# Designing a minibinder for mitomycin resistance protein McrB

Target, bacterial McrB: MSVKKNLSDLKNVGKATLRDLDILGIHSVDELVHEDATHLFEQLEKLTGKHHDPCMWDVFAAIIHEAKTGEPTSWWAWTAQRKILQKTGKLTHSSFGGRILKFM

Starting binder: SAIEAARVAEARDLIELAADPIEAVKKSEDEDFIEWPANQMIDALEKLAKKIEHKDLAKQLRKKHKELKKALKKKLKKLRQ

Backbone model:
């Protein structure tokens, strides 16, 4: 299995995602293996005091999956799952702790 | 073919999903936050539009590609001033 060693080697980790992972205290691919995308998204909003685009959940899900399995996926492969969580109230900080990111 | 059917399914997903990053780009105040996810989708829209045989979906993919590129370019220009 070709396991990526550095966070920046992951398919969906660019400059902004690397910055966000640093804010979250995550500095290695091994640290991602045990993470949960909903937890990371909620913690990021808490730590930065900002509402973030829900697509960041999709990015987190993709990089956690790649860390666990070695399978790189496009982040939008995870969007349907994220939307189900939003519809059922399971992705909570953006929906209830502040404004929903969509204005309308 | 199975390959084209997969492309059609991906195209329908991308066209629907592109609305999210387009809106995020328009609303963002943080250049670094939105640029990379938007560029990933811009690349995917362009590549799929070139491969797909379905003419209506190819046209819709190119429309979303242009819209997202324009939104990103406009936002980055504003943020960098």
């Amino acid at each position: 299995m070709s396991v990526k060693k550095n966070l920046s080697d992951l398919k969906n980790v660019g400059k902004a995602t690397l910055r966000d992972l640093d804010i979250l205290g995550i500095h290695s691919v091994d640290e991602l293996v045990h993470e949960d995308a909903t937890h990371l998204f909620e913690q990021l909003e808490k730590l930065t005091g900002k509402h973030h685009d829900p697509c960041m959940w999709d990015v987190f899900a993709a990089i956690i999956h790649e860390a666990k399995t070695g399978e790189p996926t496009s982040w939008w492969a995870w969007t349907a799952q994220r939307k189900i969580l939003q519809k059922t109230g399971k992705l909570t900080h953006s929906s209830f702790g502040g404004r929903i990111l969509k204005f309308m | 073919s199975a390959i084209e059917a997969a492309r059609v399914a991906e195209a329908r997903d991308l066209i629907e999903l592109a609305a999210d990053p387009i809106e995020a780009v328009k609303k963002s105040e943080d250049e670094d936050f939105i640029e990379w996810p938007a560029n990933q989708m811009i690349d995917a829209l362009e590549k799929l539009a070139k491969k797909i045989e379905h003419k209506d979906l190819a046209k819709q993919l190119r429309k979303k590609h242009k819209e997202l590129k324009k939104a990103l370019k406009k936002k980055l220009k504003k943020l960098r001033q």

All structures and binding outcomes here are computer predictions, not measurements.

## Design 1

What happens when binder Pro21, in the first helix, changes to Phe?

Result: Predicted affinity is much higher, and this becomes the current lead. Proline touches target Trp75; the larger ring also reaches Cys55, probably covering this nonpolar patch better. The binder shifts, and its Ser28 and Ile34 meet target Asp53.

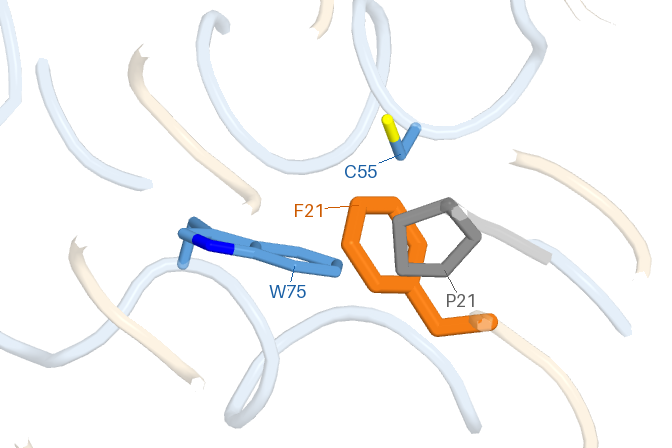
Pro21 to Phe beside target Cys55 and Trp75, with the old side chain gray, the new orange and target residues blue. The close-ups each come from a single predicted structure, whose polar contacts are dashed; only those that persist from model to model count as bonds in the text.

## Design 2

How does the neighboring replacement, Asp20 to Trp, fare?

Result: The design is predicted to bind much more weakly. Tryptophan lies against target Thr79, Arg82 and Lys83 but gives up the salt bridge to Lys83, suggesting that this basic patch prefers a negative partner.

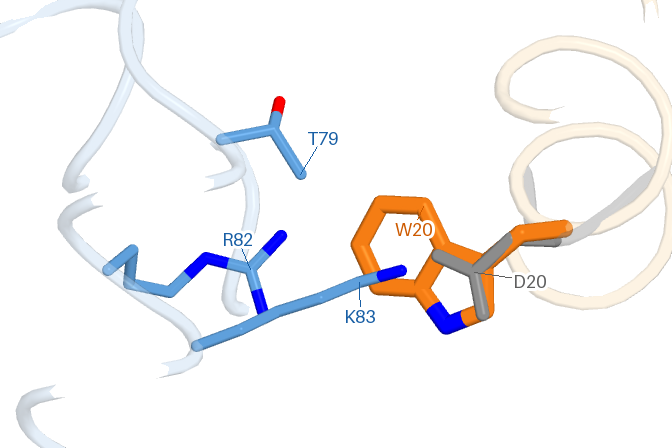
Asp20 to Trp near target Thr79, Arg82 and Lys83.

## Design 3

What about Asp32 to Ser, Ile34 to Glu and Trp36 to Tyr, in the second helix?

Result: Together they are expected to hurt greatly. Ser32 trades a salt bridge with target Arg19 for contacts with His51 and His52, Glu34 meets target Met56, and Tyr36 hydrogen-bonds to target Lys11's backbone. The binder moves and loses its contacts with target Asp53, which Glu34 may repel.

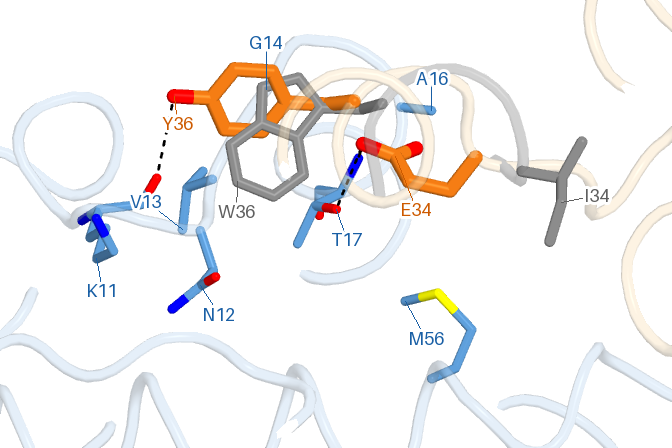
Trp36 to Tyr and Ile34 to Glu, with target Lys11 through Gly14 and Met56.

## Design 4

What do Leu17 to Pro and Pro37 to Met, one in each helix, do?

Result: They are predicted to improve binding, and both enter the current lead. Pro17 keeps leucine's contacts with target Trp76 and Thr79, while Met37 extends to target Val59. Binder Asp20 and Asp30 gain salt bridges to target Arg82 and Arg19, respectively. Neither replacement can be credited alone.

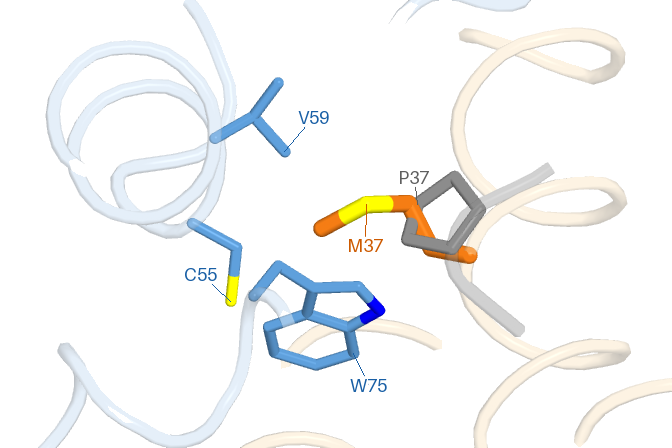
Pro37 to Met beside target Cys55, Val59 and Trp75.

## Design 5

Does a smaller ring, Trp36 to Phe, make a difference?

Result: Predicted affinity is about the same, so the current lead stays. Phenylalanine still covers target loop residues Asn12 and Gly14 and adds Val13, so a single ring appears sufficient.

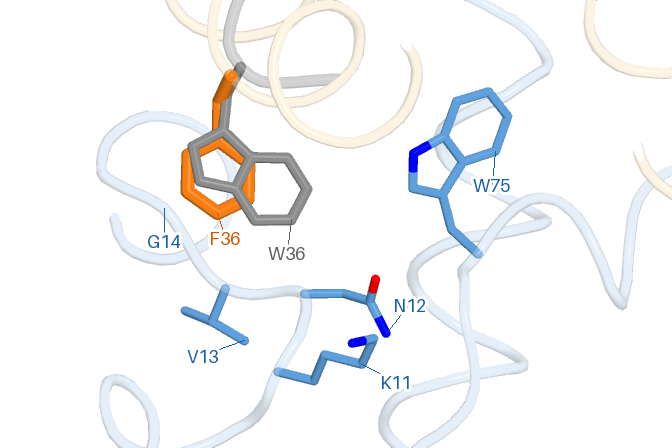
Trp36 to Phe along target Lys11 through Gly14.

## Design 6

How do Phe33 to Ile, Trp36 to Thr and Met37 to Ile compare?

Result: This is a much poorer predicted binder. Position 33 loses target Asp53, Cys55 and Met56, position 36 leaves the target loop, and position 37 loses Cys55. The shorter, branched side chains seem unable to span the gap.

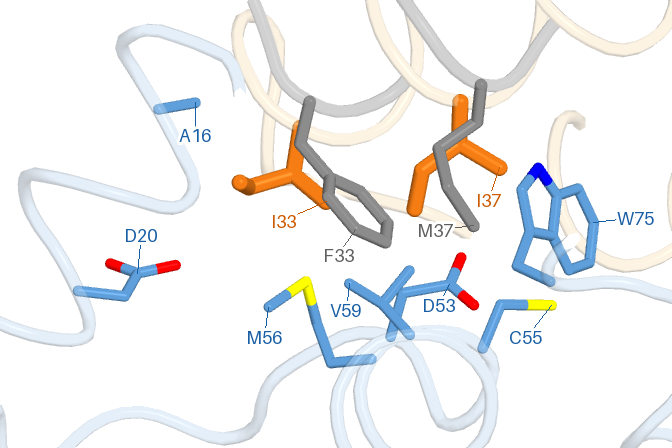
Met37 to Ile and Phe33 to Ile, with target Asp53, Cys55, Met56, Val59 and Trp75.

## Design 7

What follows from Asp20 to Trp, Phe33 to Val and Met37 to Ile?

Result: Predicted affinity is lower. The salt bridges to target Arg82 and Lys83 disappear, Val33 keeps only target Met56, and Ile37 only target Trp75. Lost charge pairing and thinner packing may both contribute.

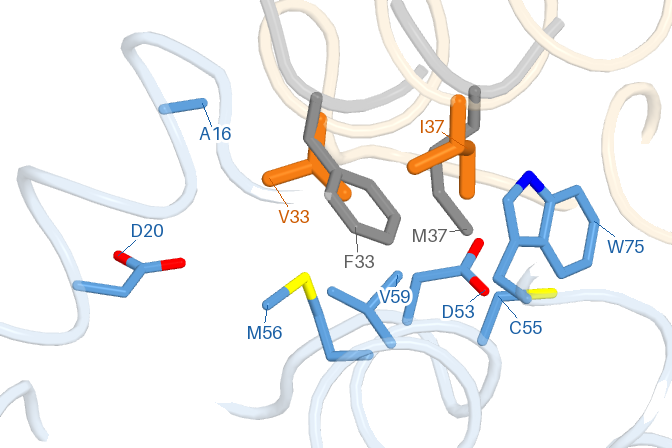
Phe33 to Val and Met37 to Ile near target Cys55, Met56, Val59 and Trp75.

## Design 8

What if Glu31 to Ala, Trp36 to Phe and Met37 to Pro come together?

Result: The design is predicted to bind more tightly and becomes the current lead. Phe36 adds target Val13, and binder Gln40 hydrogen-bonds to target Lys11's backbone, but both also happen in design 5 without benefit. Pro37 keeps only target Trp75, and position 31 has no lasting contact before or after. The contacts leave the gain unexplained.

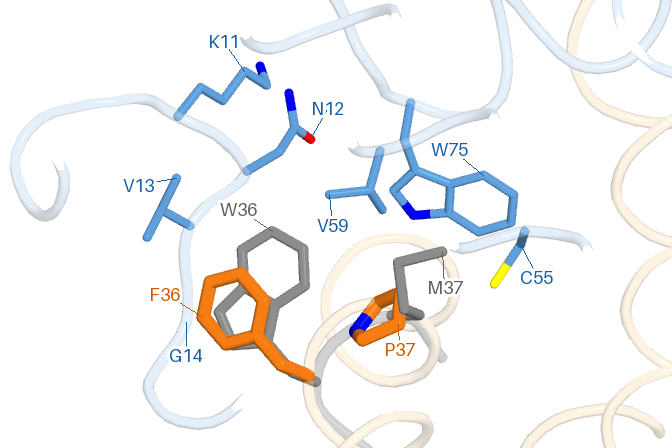
Trp36 to Phe and Met37 to Pro, with target Asn12 through Gly14, Cys55, Val59 and Trp75.

## Design 9

Does Ala44 to Gly, farther along the second helix, matter?

Result: Predicted binding hardly changes, and Ala44 stays. Removing the methyl group nearly ends the contact with target Trp76, which suggests that this contact contributes little.

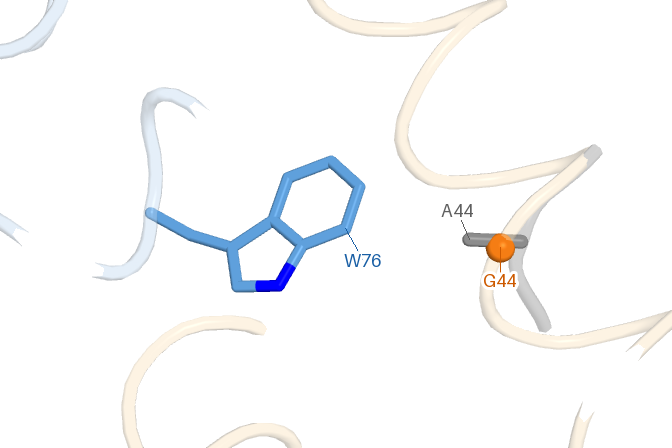
Ala44 to Gly beside target Trp76.

## Design 10

What is the effect of Phe21 to Met, Phe36 to His and Pro37 to Leu?

Result: They are predicted to impair binding. Met21 loses target Cys55, and Leu37 reaches target Val59 but lacks the backbone hydrogen bond to Trp75. A new hydrogen bond from His36 to target Asn12's backbone apparently cannot compensate.

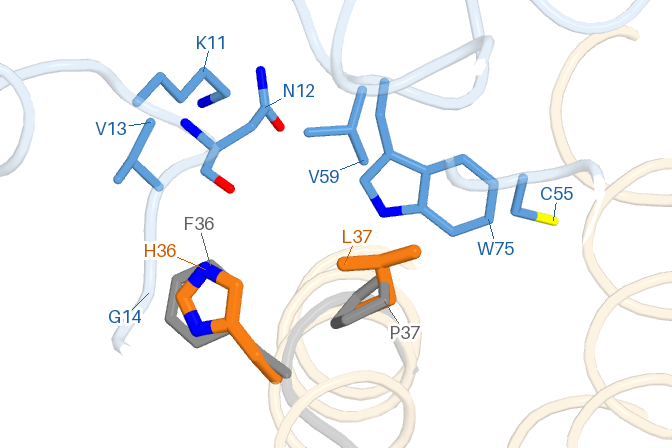
Phe36 to His and Pro37 to Leu near target Asn12 through Gly14, Val59 and Trp75.

## Design 11

How does the first helix take Leu14 to Ile and Pro17 to Asp?

Result: Predicted affinity is similar, and neither is kept. Both positions still rest against target Trp76, a contact that seems tolerant of different shapes and even a charge.

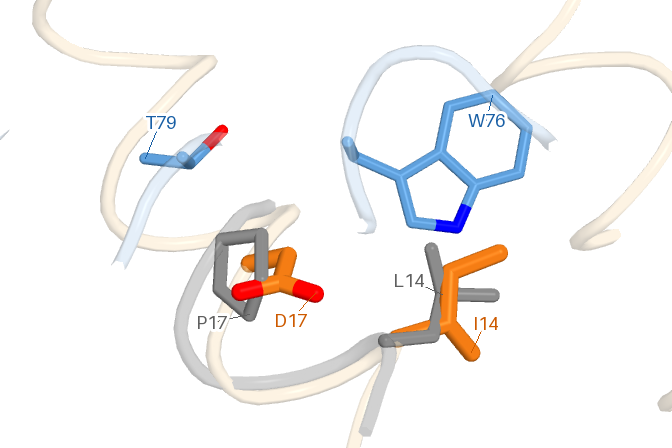
Pro17 to Asp and Leu14 to Ile beside target Trp76 and Thr79.

## Design 12

What comes of Leu14 to Gln, Phe33 to Pro and Ile34 to Asn?

Result: Much weaker binding is predicted. Gln14 retains target Trp76, but the binder shifts: position 33 lets go of target Asp53, Cys55, Met56 and Val59, and position 34 also leaves Asp53. Losing the ring is a plausible cause, and proline may disturb the helix.

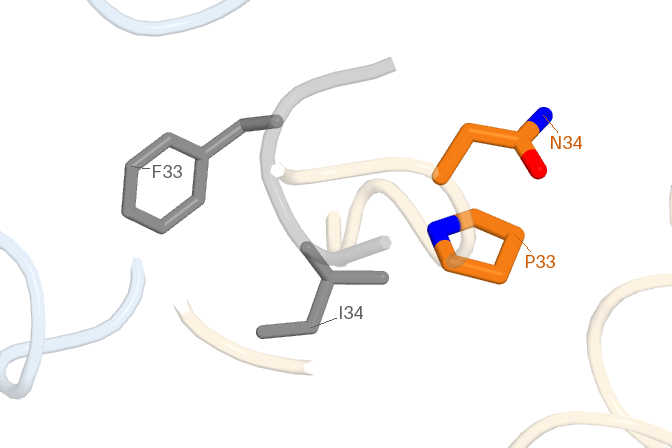
Phe33 to Pro and Ile34 to Asn, with the old binder overlaid on the new pose.

## Design 13

Do Leu14 to Phe and Gln40 to Glu change the picture?

Result: They are expected to make little difference, and the current lead stands. Phe14 still meets target Trp76. Glu40 hydrogen-bonds to the target backbone at Asn12 instead of Lys11, perhaps an even exchange.

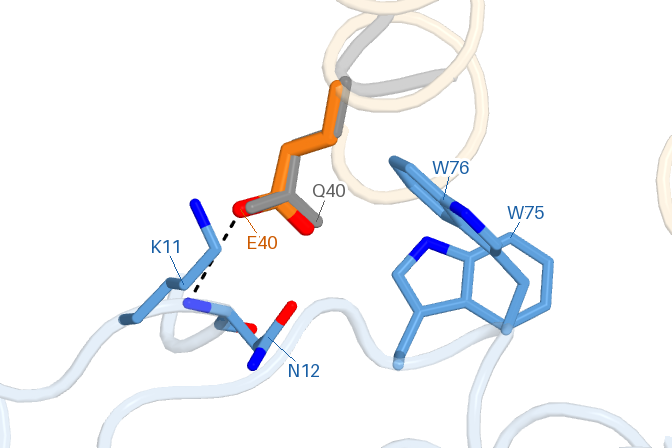
Gln40 to Glu near target Lys11, Asn12, Trp75 and Trp76.

## Design 14

What about Phe33 to Met with Gln40 to Asn?

Result: The pair is expected to hurt. Met33 keeps most of the ring's partners but misses target Val59. Asn40, one carbon shorter than glutamine, loses the hydrogen bond to target Lys11. Either loss could matter.

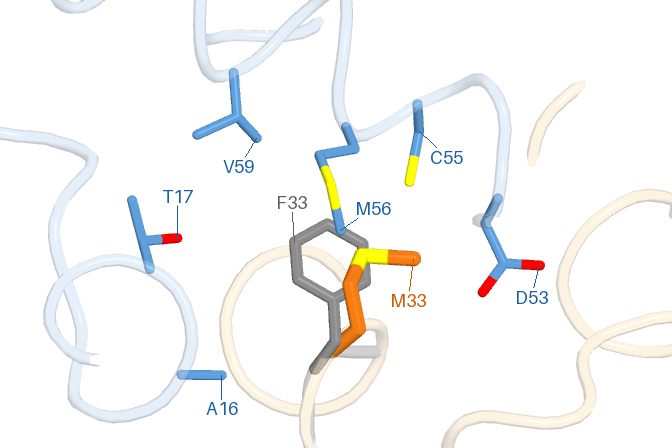
Phe33 to Met beside target Asp53, Cys55, Met56 and Val59.

## Design 15

And if Gln40 to Asn is paired with Asp32 to Leu?

Result: This is a poorer predicted binder. Asp32 only grazes the target, whereas leucine settles against target Ala16. Asn40 again lacks the backbone hydrogen bond, hinting that reach matters here, although this replacement is never tested alone.

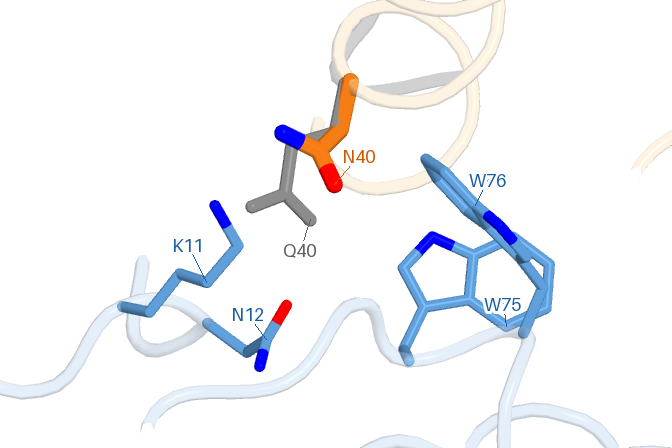
Gln40 to Asn near target Lys11, Asn12, Trp75 and Trp76.

## Design 16

What does introducing a charge, Leu14 to Glu, do?

Result: Predicted affinity holds roughly steady, and Leu14 stays. Glutamate only brushes target Trp76, so close packing from position 14 appears dispensable.

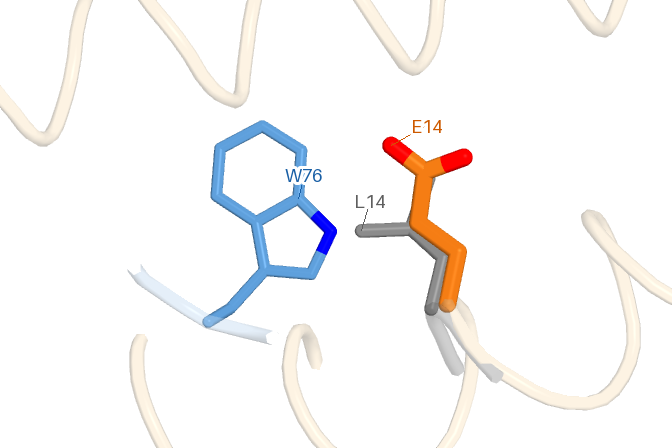
Leu14 to Glu beside target Trp76.

## Design 17

How do Pro17 to Met, Phe36 to Tyr and Met41 to Tyr fare?

Result: The design is a comparable predicted binder and is not carried forward. Met17 keeps target Trp76, and Tyr41 keeps target Trp75 and Trp76. Tyr36 adds a hydrogen bond to target Lys11's backbone, possibly offset by losses elsewhere, including binder Phe21's contact with target Cys55.

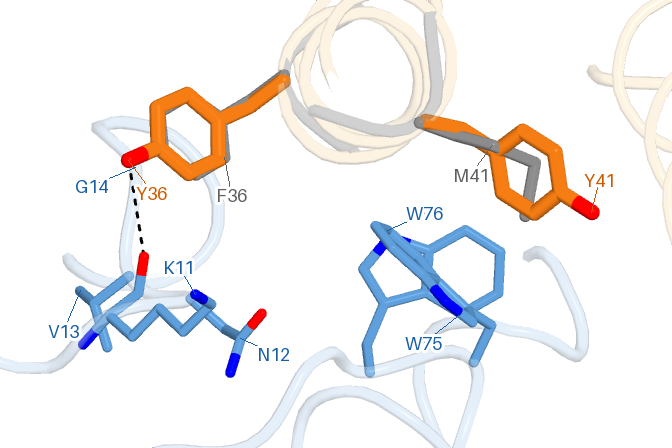
Phe36 to Tyr and Met41 to Tyr, with target Lys11 through Gly14, Trp75 and Trp76.

## Design 18

What happens with Phe21 to Ala, Phe33 to Met and Phe36 to His?

Result: Predicted affinity is far lower. Ala21 scarcely reaches target Trp75, Met33 touches only target Ala16 and Met56, and His36 only target Gly14. Thinning all three aromatic contacts probably removes too much packing.

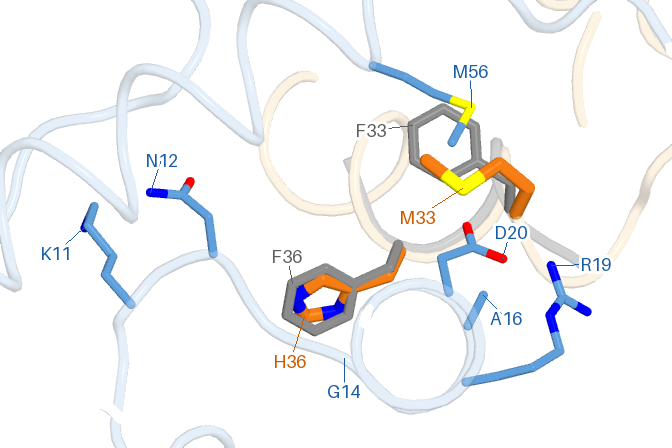
Phe33 to Met and Phe36 to His near target Asn12, Gly14, Ala16 and Met56.

## Design 19

Where do Phe21 to Met, Ser28 to Gly and Phe36 to Met lead?

Result: The design is predicted to bind more weakly. Met36 preserves the contacts with the target loop, so the likelier causes are Met21 losing target Cys55 and Gly28, in the binder's loop, losing the hydrogen bond to target Asp53.

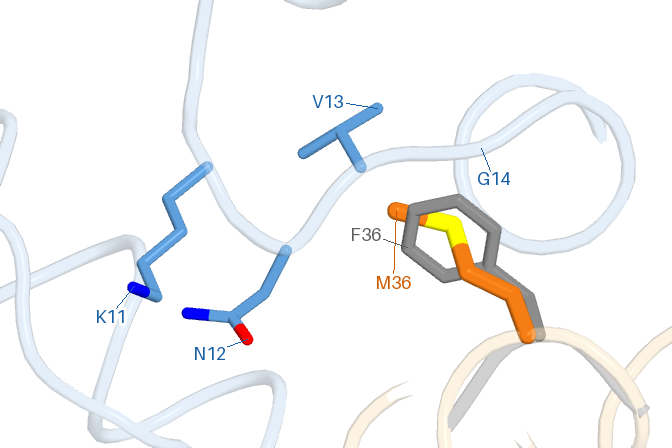
Phe36 to Met along target Lys11 through Gly14.

## What the target wants

Design 8 is the best of the series and is predicted to bind much more tightly than the start. It carries Leu17 to Pro, Pro21 to Phe, Glu31 to Ala and Trp36 to Phe, with position 37 back at proline.

Final sequence: SAIEAARVAEARDLIEPAADFIEAVKKSEDADFIEFPANQMIDALEKLAKKIEHKDLAKQLRKKHKELKKALKKKLKKLRQ

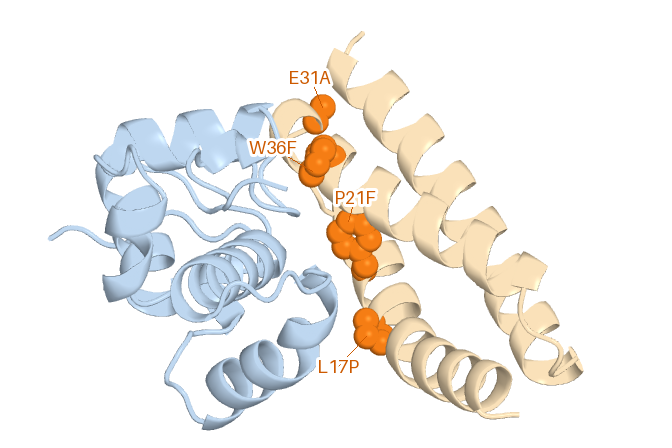
The final complex, with the target pale blue, the binder pale orange and side chains that differ from the start as orange spheres.

The predictions favor three aromatic side chains on the binder: Phe21 against target Cys55 and Trp75, Phe33 against the target patch around Met56, and Phe, Trp or Tyr at 36 over the target's Asn12 to Gly14 loop. Phe21 has the clearest support, because its gain comes from a single replacement.

Around these, they favor Asp20 facing target Arg82 and Lys83, Ser28 hydrogen-bonding to target Asp53, and Gln or Glu at 40, long enough to reach the target loop's backbone. Pro or Met suits position 37, where the backbone hydrogen-bonds to target Trp75. Binder positions 14, 17, 41 and 44, around target Trp76, appear tolerant.

The predictions argue against Trp at 20 and, on the evidence of combined replacements, against nonaromatic residues at 21 and 33 or a shortened side chain at 40.